# Designing an antibody against a DUF306 protein

The target is a DUF306 domain-containing protein from Corynebacterium.

Target sequence (residues written without a prefix): MRTPVRGTGVVTVLVTSALLLTACGDDDRAPADVTDIRWQVTAVGDASFAAAAQARTWLALGANSFTGSSGCVQFTGTLDWSGSGDSATVTFSDIATRTDGSCIPGDEFNAGQITDLLDDGPLRWTYNDANTLRHLRLWVDGDPSNGISFAG

Starting Fv (heavy chain H: and light chain L:, each numbered sequentially): VH: EVQLVQSGAEVKKPGESLKISCKGSGYNFAYSNVGWVRQMPGKGLEWMGVIFVRISFIRYSPSFQGQVTISADKSISTAYLQWSSLKASDTAMYYCARLPVGANLGEGSYENLVWGKGTTVTVSS VL: QSVLTQPPSASGTPGQRVTISCSGSSSNIEDNAVYWYQQLPGTAPKLFIYRDDKRPSGVPDRFSGSKSGTSASLAISGLRSEDEADYYCAAWDEDDVRTVFGTGTKVTVL

Backbone model:
């Protein structure tokens, strides 16, 4: 179905839609199924997160950048999507953290776990959609036990 | 086989320094944690602290903060517990252990949850 | 201070059932897995129950664990003389980034 156009104020957005069409065709495009979703962290390495930790810990992956949080710790940085299909990778760089508000010790511990994994070079990733939940896993290329798991 | 091998018994005088060791084998030491537990004669288990080796994250019990130093050397798969100045009240059994973390320790493999045999430390004048 | 509360002692005659309670909080027992250790005199603790109610290989099936809310329980059915030991519960506390041990329960076989 086409975009429903009702009322006023939508005309300016139409110009930006045309610009998006000119960007199509690159093999290294950010995967639509995993971008612009708030991914809650469910595990890092061998440590699975309890519900309270999952509620405080998330990443949002964009085309060229990411943001996220581990409670009081906020993440920002750059990412680069490469390859396609089952061999696709994502590389995180320029990872920065800042503390905002009051921390519990778990916030900083989980932040350290996450940022250390993300900074380990190209990460392989898989996505699946089962039982009305979306699942994403990223892992260090060549070290499949060293990964991070999400629900979205 | 996953193991933690602790250094031998120590007999010391008050004021002396001491560094005891805990060597891990049969697993990837760098991706693991090492907890330290004190047991005074006839008493229960007291958690002293933990090191998460991969990220060099160290957490101490408030009772032990500033009293001991926990460290690790990845190159020889060894964790350490260290006193700069021992007291007679430090006389105890000291265990290192891979203690469970989080809601589930990975796939829940219990075979990785091991304890060292302990190091007896006796501090007397 | 962060400890899990256990009764200091429990006793029974051979063949009886003994239960040991372990009381904690939402940040440890309720939200995280509970573990039980047996400690025989002069030895390191040995894992008897993991992830609330599971037994490692080699632990007799007369040992069972359970959890409800912020409390956990270890049960020993068919009590035997070799069960005389100290028993400790333990759980991770995610807020404090630590393991919390129980105060310990001495089980005596009469």
């Amino acid at each position: 179905m086409r975009t429903p156009v009702r009322g006023t104020g939508v005309v300016t957005v139409l110009v930006t839609s045309a610009l998006l069409l000119t960007a199509c065709g690159d093999d290294d495009r950010a995967p639509a199924d995993v971008t612009d979703i708030r991914w809650q962290v469910t595990a890092v390495g061998d440590a699975s997160f309890a519900a309270a930790a999952q509620a405080r810990t998330w990443l949002a992956l964009g085309a060229n950048s990411f943001t996220g949080s581990s409670g009081c710790v906020q993440f920002t940085g750059t990412l680069d999507w490469s390859g396609s299909g089952d061999s696709a990778t994502v590389t995180f760089s320029d990872i920065a953290t800042r503390t905002d508000g009051s921390c519990i010790p778990g916030d900083e511990f989980n932040a350290g776990q996450i940022t250390d994994l993300l900074d380990d070079g190209p990460l392989r990733w898989t996505y699946n959609d089962a039982n009305t939940l979306r699942h994403l896993r990223l892992w260090v290329d060549g070290d499949p036990s060293n990964g991070i798991s999400f629900a979205g | 086989e996953v193991q933690l091998v602790q250094s031998g018994a120590e007999v010391k005088k008050p004021g002396e320094s001491l560094k005891i060791s805990c060597k891990g084998s049969g697993y990837n030491f760098a991706y693991s944690n090492v907890g330290w537990v004190r047991q005074m004669p006839g008493k229960g288990l007291e958690w002293m602290g933990v090191i998460f080796v991969r990220i060099s994250f160290i957490r101490y019990s408030p009772s032990f903060q500033g009293q001991v130093t926990i460290s690790a050397d990845k190159s020889i798969s060894t964790a350490y517990l260290q006193w700069s100045s021992l007291k007679a009240s430090d006389t105890a059994m000291y265990y290192c252990a891979r203690l469970p973390v989080g809601a589930n320790l990975g796939e829940g493999s219990y075979e990785n949850l091991v304890w060292g045999k302990g190091t007896t430390v006796t501090v007397s004048s | 201070q962060s400890v899990l509360t256990q009764p200091p002692s429990a006793s029974g005659t051979p063949g009886q059932r003994v239960t040991i309670s372990c009381s904690g909080s939402s940040s440890n027992i309720e939200d995280n897995a509970v573990y039980w250790y047996q400690q025989l005199p002069g030895t390191a603790p040995k894992l008897f129950i993991y992830r609330d109610d599971k037994r490692p290989s080699g632990v007799p099936d007369r040992f069972s664990g359970s959890k409800s809310g912020t409390s956990a329980s270890l049960a020993i059915s068919g009590l035997r003389s070799e069960d005389e030991a100290d028993y400790y519960c333990a759980a991770w506390d995610e807020d404090d980034v630590r393991t919390v041990f129980g105060t310990g329960t001495k089980v005596t076989v009469l």

Nothing here is measured; all structures and outcomes are computed predictions.

## CDR-H3 and the target strand

Variant 1 carries H:V101->T and H:N104->H, and its predicted binding is stronger than that of its parent, the starting design. The histidine keeps asparagine's hydrogen bond to S48 and adds backbone pairing with it, while the threonine, like valine, only grazes A47. H:L105 now meets A47 and H:S109 bonds to D46, though H:Y31 loses its bond to D143. A closer fit along the strand may explain the gain. This variant becomes the parent.

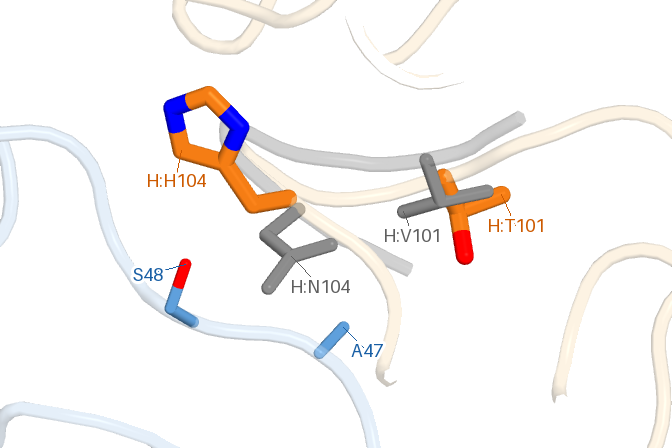
H:N104->H and H:V101->T beside A47 and S48, with old side chains gray, new ones orange and target residues blue. In every panel, a dashed line is a polar contact in that particular model; the description keeps to bonds found in a majority of the models.

With H:Y31->R, H:A103->P and L:N28->I, the modelled grip of variant 2 tightens. The arginine stays against N146 and adds a salt bridge to D143. Proline keeps alanine's contact with F49 and A50 but gives up a backbone bond to S48, and H:L105 slips off A47. L:28 has no steady contact either way. The new charge pair or a stiffer loop could be responsible, and all three edits carry forward.

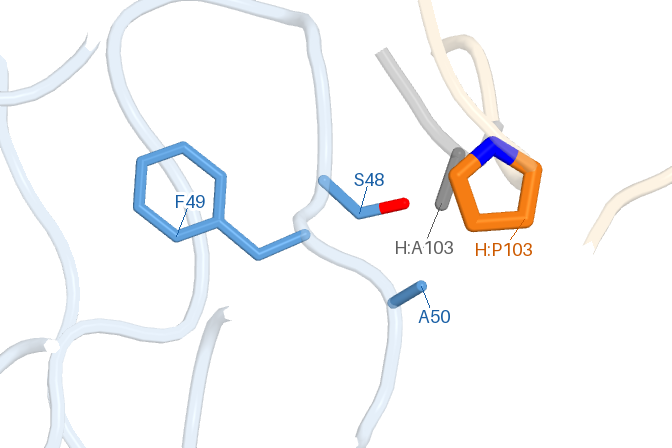
H:A103->P beside S48, F49 and A50.

## CDR-H2 and the helix around F109

For variant 3, H:F57->V with L:D31->M, the predicted binding outlook is strongly negative. Phenylalanine rests against F109, whereas valine scarcely reaches it, and H:I55 loses G112. The methionine adds only glancing contact with A50 and A52. Lost aromatic packing is the likelier cause, and the parent stays.

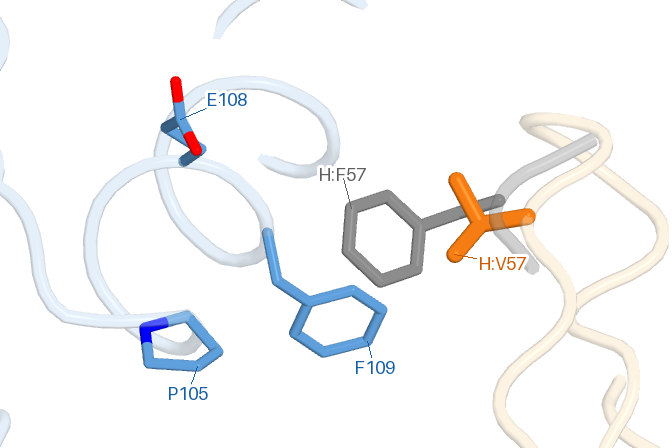
H:F57->V beside P105, E108 and F109.

After H:F57->Q and L:D96->E, computed binding deteriorates sharply in variant 4. Glutamine still lies against F109, and the longer glutamate meets P105 more fully, so the contacts alone do not explain the drop. A polar amide may be a poor substitute for a ring beside F109.

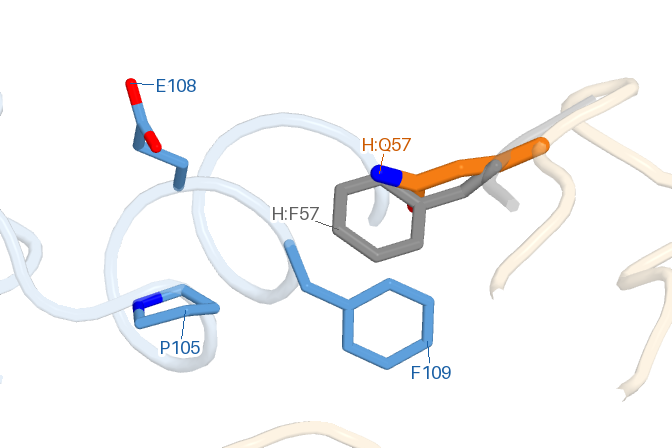
H:F57->Q beside P105, E108 and F109.

Variant 5 combines H:I55->S, H:G106->A and H:S109->N, and is predicted to bind far more weakly than the parent. Isoleucine covers F109, G112 and D116; serine merely brushes Q113 and D116, and the neighbouring H:R54 loses its salt bridge to D116. H:106 keeps its backbone bond to D46, and the asparagine gains a hydrogen bond there, so suspicion falls on the small, polar serine.

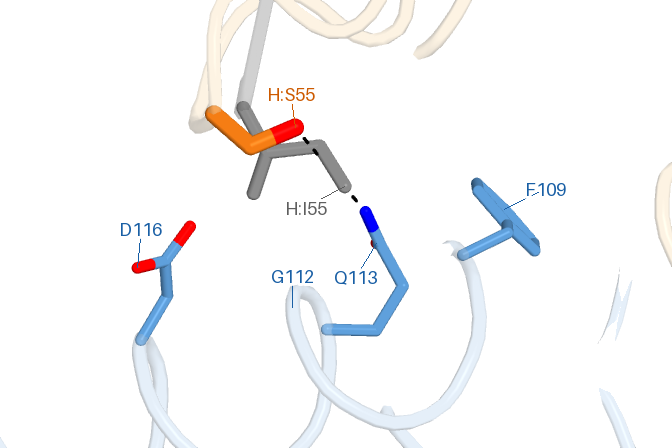
H:I55->S beside F109, G112, Q113 and D116.

With H:F57->Y, H:P103->Y and H:L105->T, the expected grip of variant 6 neither tightens nor loosens. H:Y57 preserves aromatic contact with F109. H:Y103 keeps A50 but loses F49, while threonine turns a faint contact with D46 into hydrogen bonds to its backbone. Gains and losses may cancel, and the parent is retained.

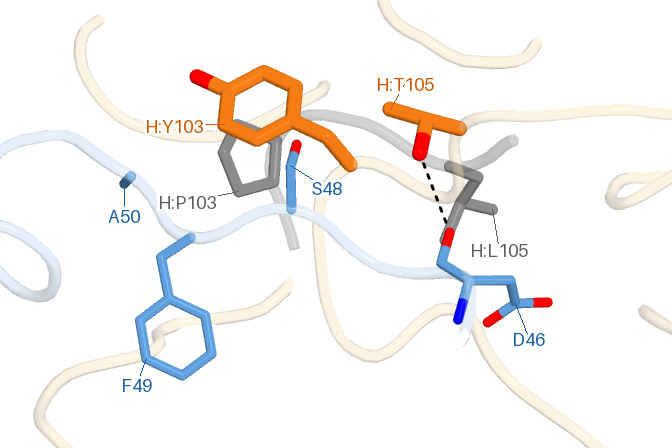
H:P103->Y and H:L105->T beside D46, S48, F49 and A50.

For variant 7, H:R59->L with L:V97->I, the computed outlook is strongly negative. In the parent both residues lean on P105, and L:V97 also meets F109. The variant cannot be placed reliably on the target, so its contacts offer no explanation.

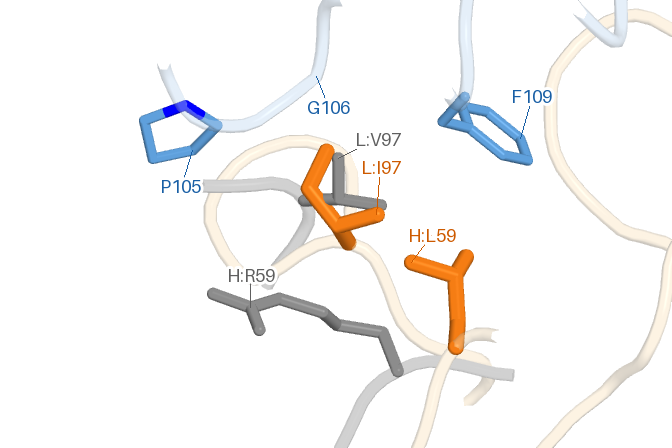
L:V97->I and H:R59->L with P105, G106 and F109.

After H:R31->P, H:I55->Q and H:L105->H, predicted binding falls steeply in variant 8. Proline forfeits the salt bridge to D143, and glutamine meets Q113 and D116 but leaves F109 and G112. The histidine only skims D46 and S48. A new bridge from H:R98 to D46 apparently cannot offset the lost arginine, the added polarity at H:55, or both.

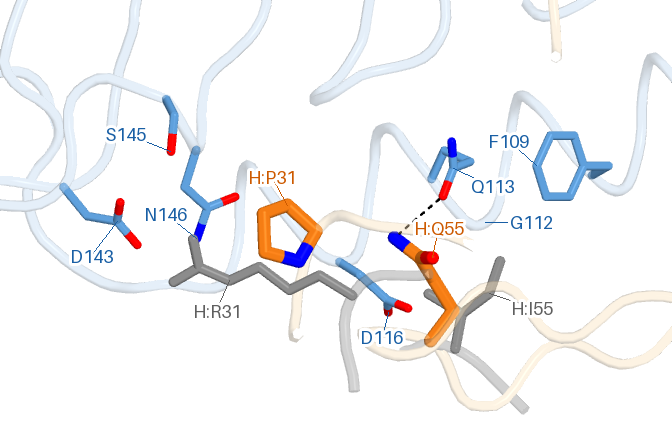
H:I55->Q and H:R31->P with F109, G112, Q113, D116, D143 and N146.

## Charged residues around the site

Variant 9 carries H:V53->P, H:L105->T and L:I28->L, and its modelled binding is stronger than the parent's. Neither H:53 nor L:28 makes steady contact before or after, and H:105 trades a light touch on D46 for one on S48. Elsewhere, D46 gains a hydrogen bond from H:N33 and a salt bridge from H:R98. H:R31 gives up D143 and hydrogen-bonds to N146, while H:R54 loses its bond to N146. The benefit seems indirect, perhaps through loop shape, and this variant becomes the parent.

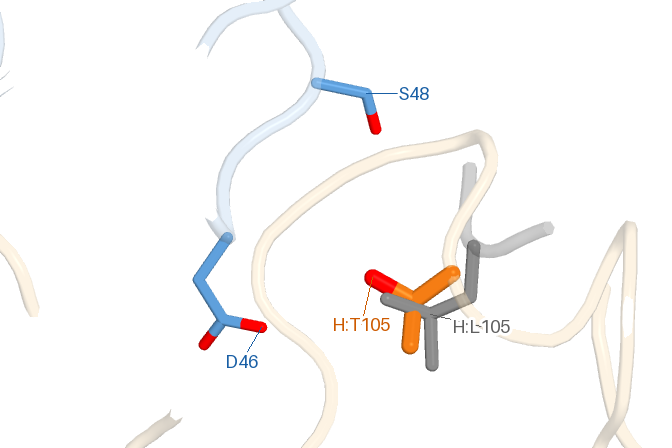
H:L105->T beside D46 and S48.

With H:S32->N, H:I55->V and L:D95->N, the predicted grip of variant 10 is about unchanged. Valine keeps Q113 and D116 but loses F109 and G112. L:N95 drops the salt bridge to R56 while retaining I104 and the backbone bond to G106. H:32 still grazes D46, and H:R31 swaps its N146 bond for a bridge to D143. The lost contacts appear dispensable or compensated. The parent stays.

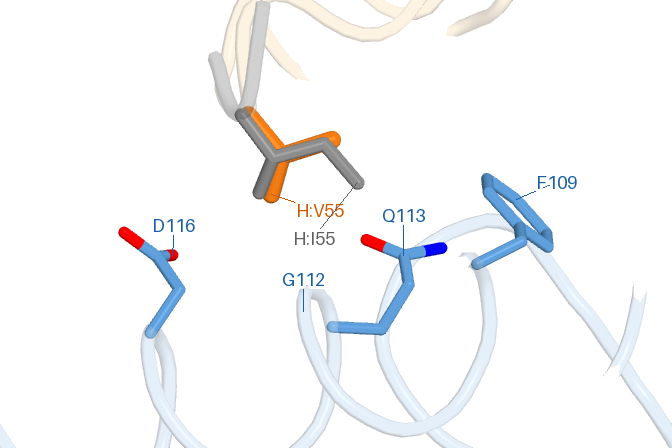
H:I55->V beside F109, G112, Q113 and D116.

For variant 11, with H:R54->D, H:G102->S and L:D95->A, the expected outlook is strongly negative. No trustworthy bound arrangement emerges. In the parent, H:R54 bridges to D116 and D120, H:G102 brushes S48, and L:D95 engages R56, I104 and G106. An aspartate facing that acidic pair would plausibly be repelled, although the other edits may contribute.

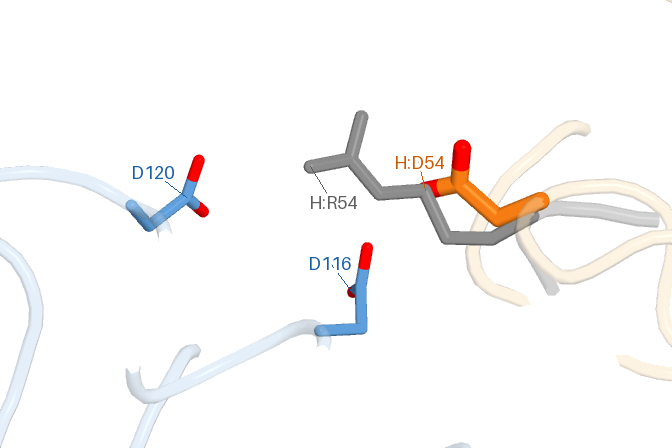
H:R54->D beside D116 and D120, with the variant laid onto the parent's pose.

After H:S32->K, H:N33->L and L:W92->L, modelled binding deteriorates greatly in variant 12. H:L33 meets F109 instead of hydrogen-bonding to D46, the lysine only grazes D46 as serine does, and L:92 loses its slight contact with F109. H:T101 loses its backbone pairing with S48, and H:H104 its packing there. A weaker hold on D46 and the strand is one plausible cause.

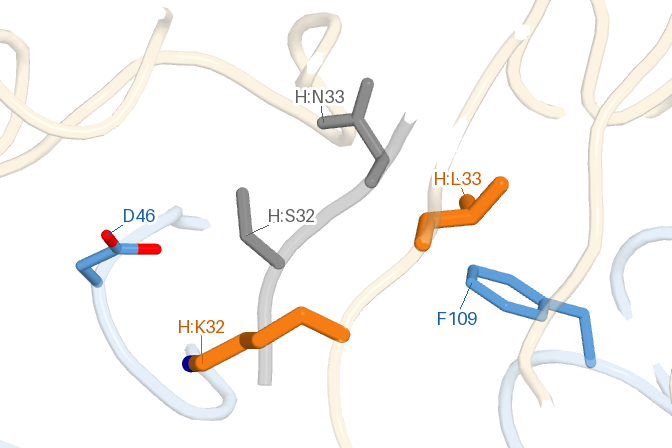
H:N33->L and H:S32->K beside D46 and F109.

## CDR-L3, CDR-H3 and their neighbours

Variant 13 combines H:F57->Y, H:G102->Y and L:E94->R, and its computed binding is far weaker than the parent's. H:Y57, tolerated earlier, keeps F109 and adds P105 and E108. H:Y102 presses against D46 and A47, and D46 loses its bonds to H:N33, H:R98 and H:T101. The arginine exchanges glutamate's bonds to the backbone of A50 and A53 for contacts with F49 and N110. The new contacts seem worth less than those displaced.

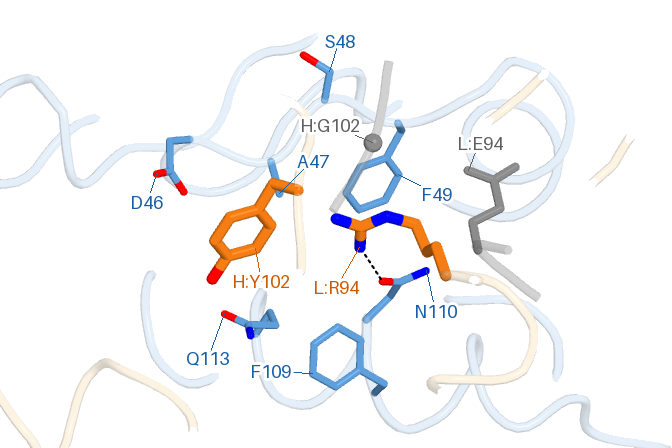
L:E94->R and H:G102->Y with D46, A47, S48, F49 and N110.

With H:R31->N, H:N33->Y and L:E94->M, the predicted grip of variant 14 loosens greatly. H:31 lets go of D120 and N146, H:33 leaves D46 for F109, and methionine abandons A50 and A53, just brushing G106. The antibody shifts, and H:R98 and H:T101 lose their bonds to the target. Extra packing on the helix apparently cannot replace these polar anchors.

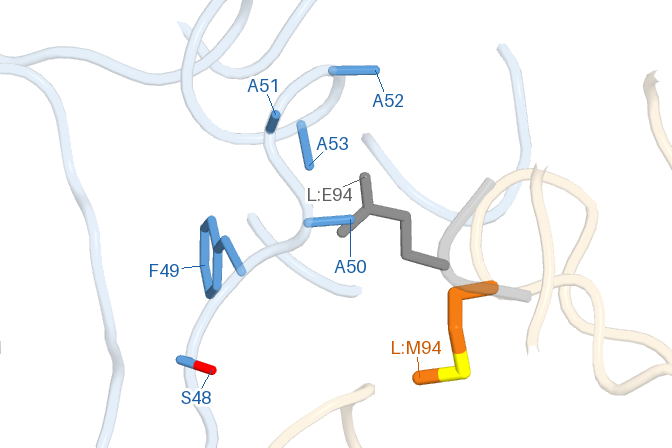
L:E94->M beside the target stretch from S48 to A53.

For variant 15, H:R59->L with L:D95->N, the modelled outlook is strongly negative. Leucine still rests on P105, the asparagine keeps I104 and G106 but loses R56, and H:N33 releases D46. Because L:D95->N is tolerated in variant 10 and both variants with H:R59->L fare badly, the leucine is the main suspect, though its contacts do not show why.

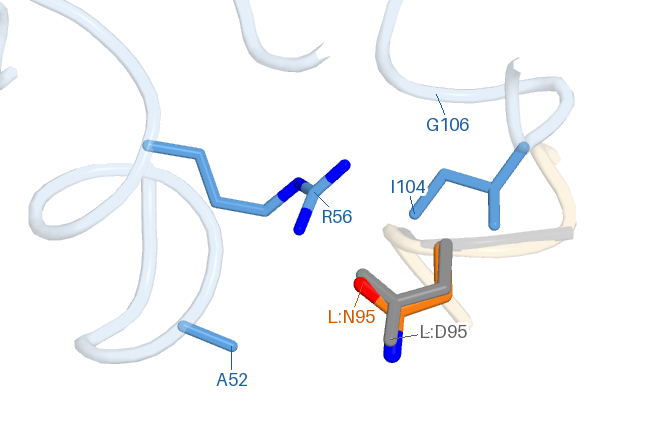
L:D95->N beside A52, R56, I104 and G106.

After H:R59->S, H:G102->Q and H:H104->V, expected binding deteriorates in variant 16. Serine no longer reaches P105, valine loses histidine's hold on S48, and glutamine settles against A47. D46 again parts from H:N33, H:R98 and H:T101. Any of the three edits could contribute.

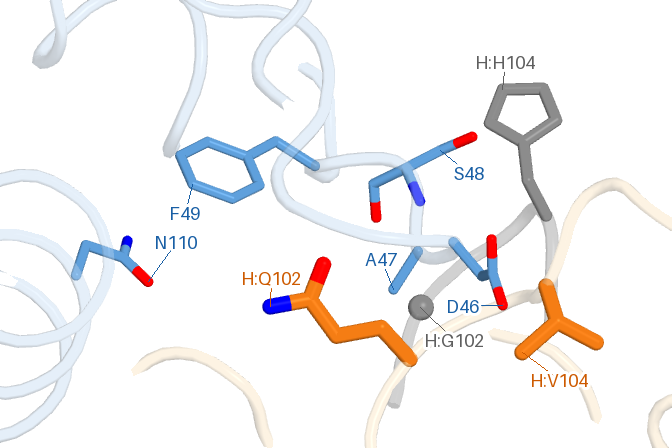
H:G102->Q and H:H104->V beside D46, A47, S48 and F49.

Variant 17 carries H:G102->E and L:D31->G, and is predicted to bind more weakly than the parent. The glutamate only skims D46 and A47, and L:31 loses a faint contact with A50. The same bonds to D46 vanish as with tyrosine or glutamine at H:102, suggesting that a side chain here disturbs the loop whatever its charge.

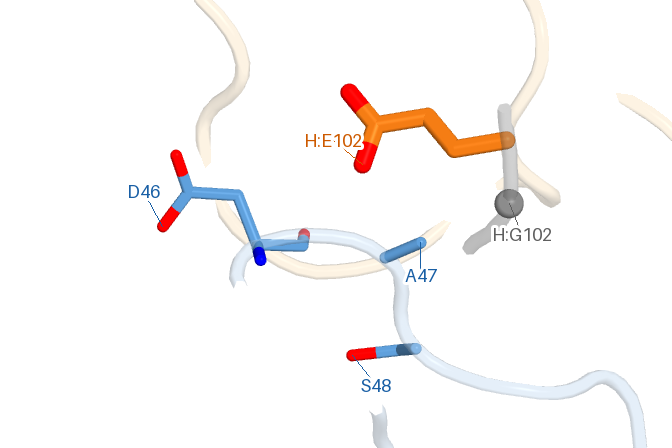
H:G102->E beside D46, A47 and S48.

## The interface as a whole

The best design is variant 9, with far better predicted binding than the start. It accumulates H:Y31->R, H:V53->P, H:V101->T, H:A103->P, H:N104->H, H:L105->T and L:N28->L, none tested alone.

Its sequence: VH: EVQLVQSGAEVKKPGESLKISCKGSGYNFARSNVGWVRQMPGKGLEWMGVIFPRISFIRYSPSFQGQVTISADKSISTAYLQWSSLKASDTAMYYCARLPTGPHTGEGSYENLVWGKGTTVTVSS VL: QSVLTQPPSASGTPGQRVTISCSGSSSLIEDNAVYWYQQLPGTAPKLFIYRDDKRPSGVPDRFSGSKSGTSASLAISGLRSEDEADYYCAAWDEDDVRTVFGTGTKVTVL

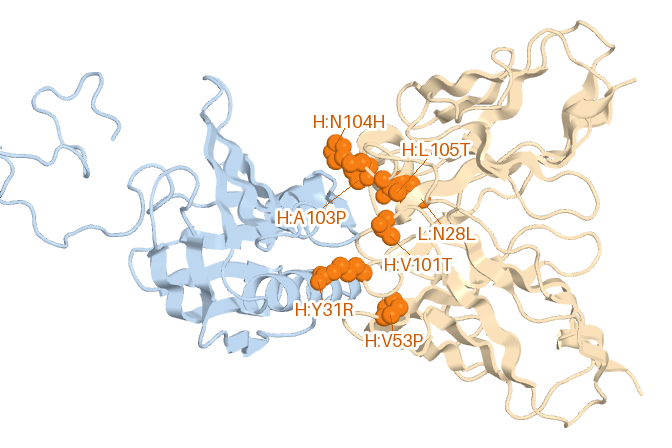
The whole final complex, with the target pale blue, the binder pale orange and side chains that differ from the start as orange spheres.

Along D46 to A53, the predictions favor a close, hydrogen-bonded fit. H:N33, H:R98 and H:T101 hold D46, H:T101 and H:H104 bond to S48, and H:P103 lies against S48 to A50. Glycine suits H:102, and glutamate at L:94 secures the backbone of A50 and A53.

Around P105 and F109, they favor aromatic rings at H:52 and H:57 and branched nonpolar side chains at H:55 and L:97, with H:R59 against P105 and the backbone of L:95 paired with G106. Arginines at H:31 and H:54 complement the acidic edge formed by D116 and D120.

They disfavor variants with polar replacements at H:55, no ring at H:57, an acid at H:54, bulky residues at H:33, or substitutes for H:R59, H:G102 or L:E94, although each of these lessons is inferred from combined edits.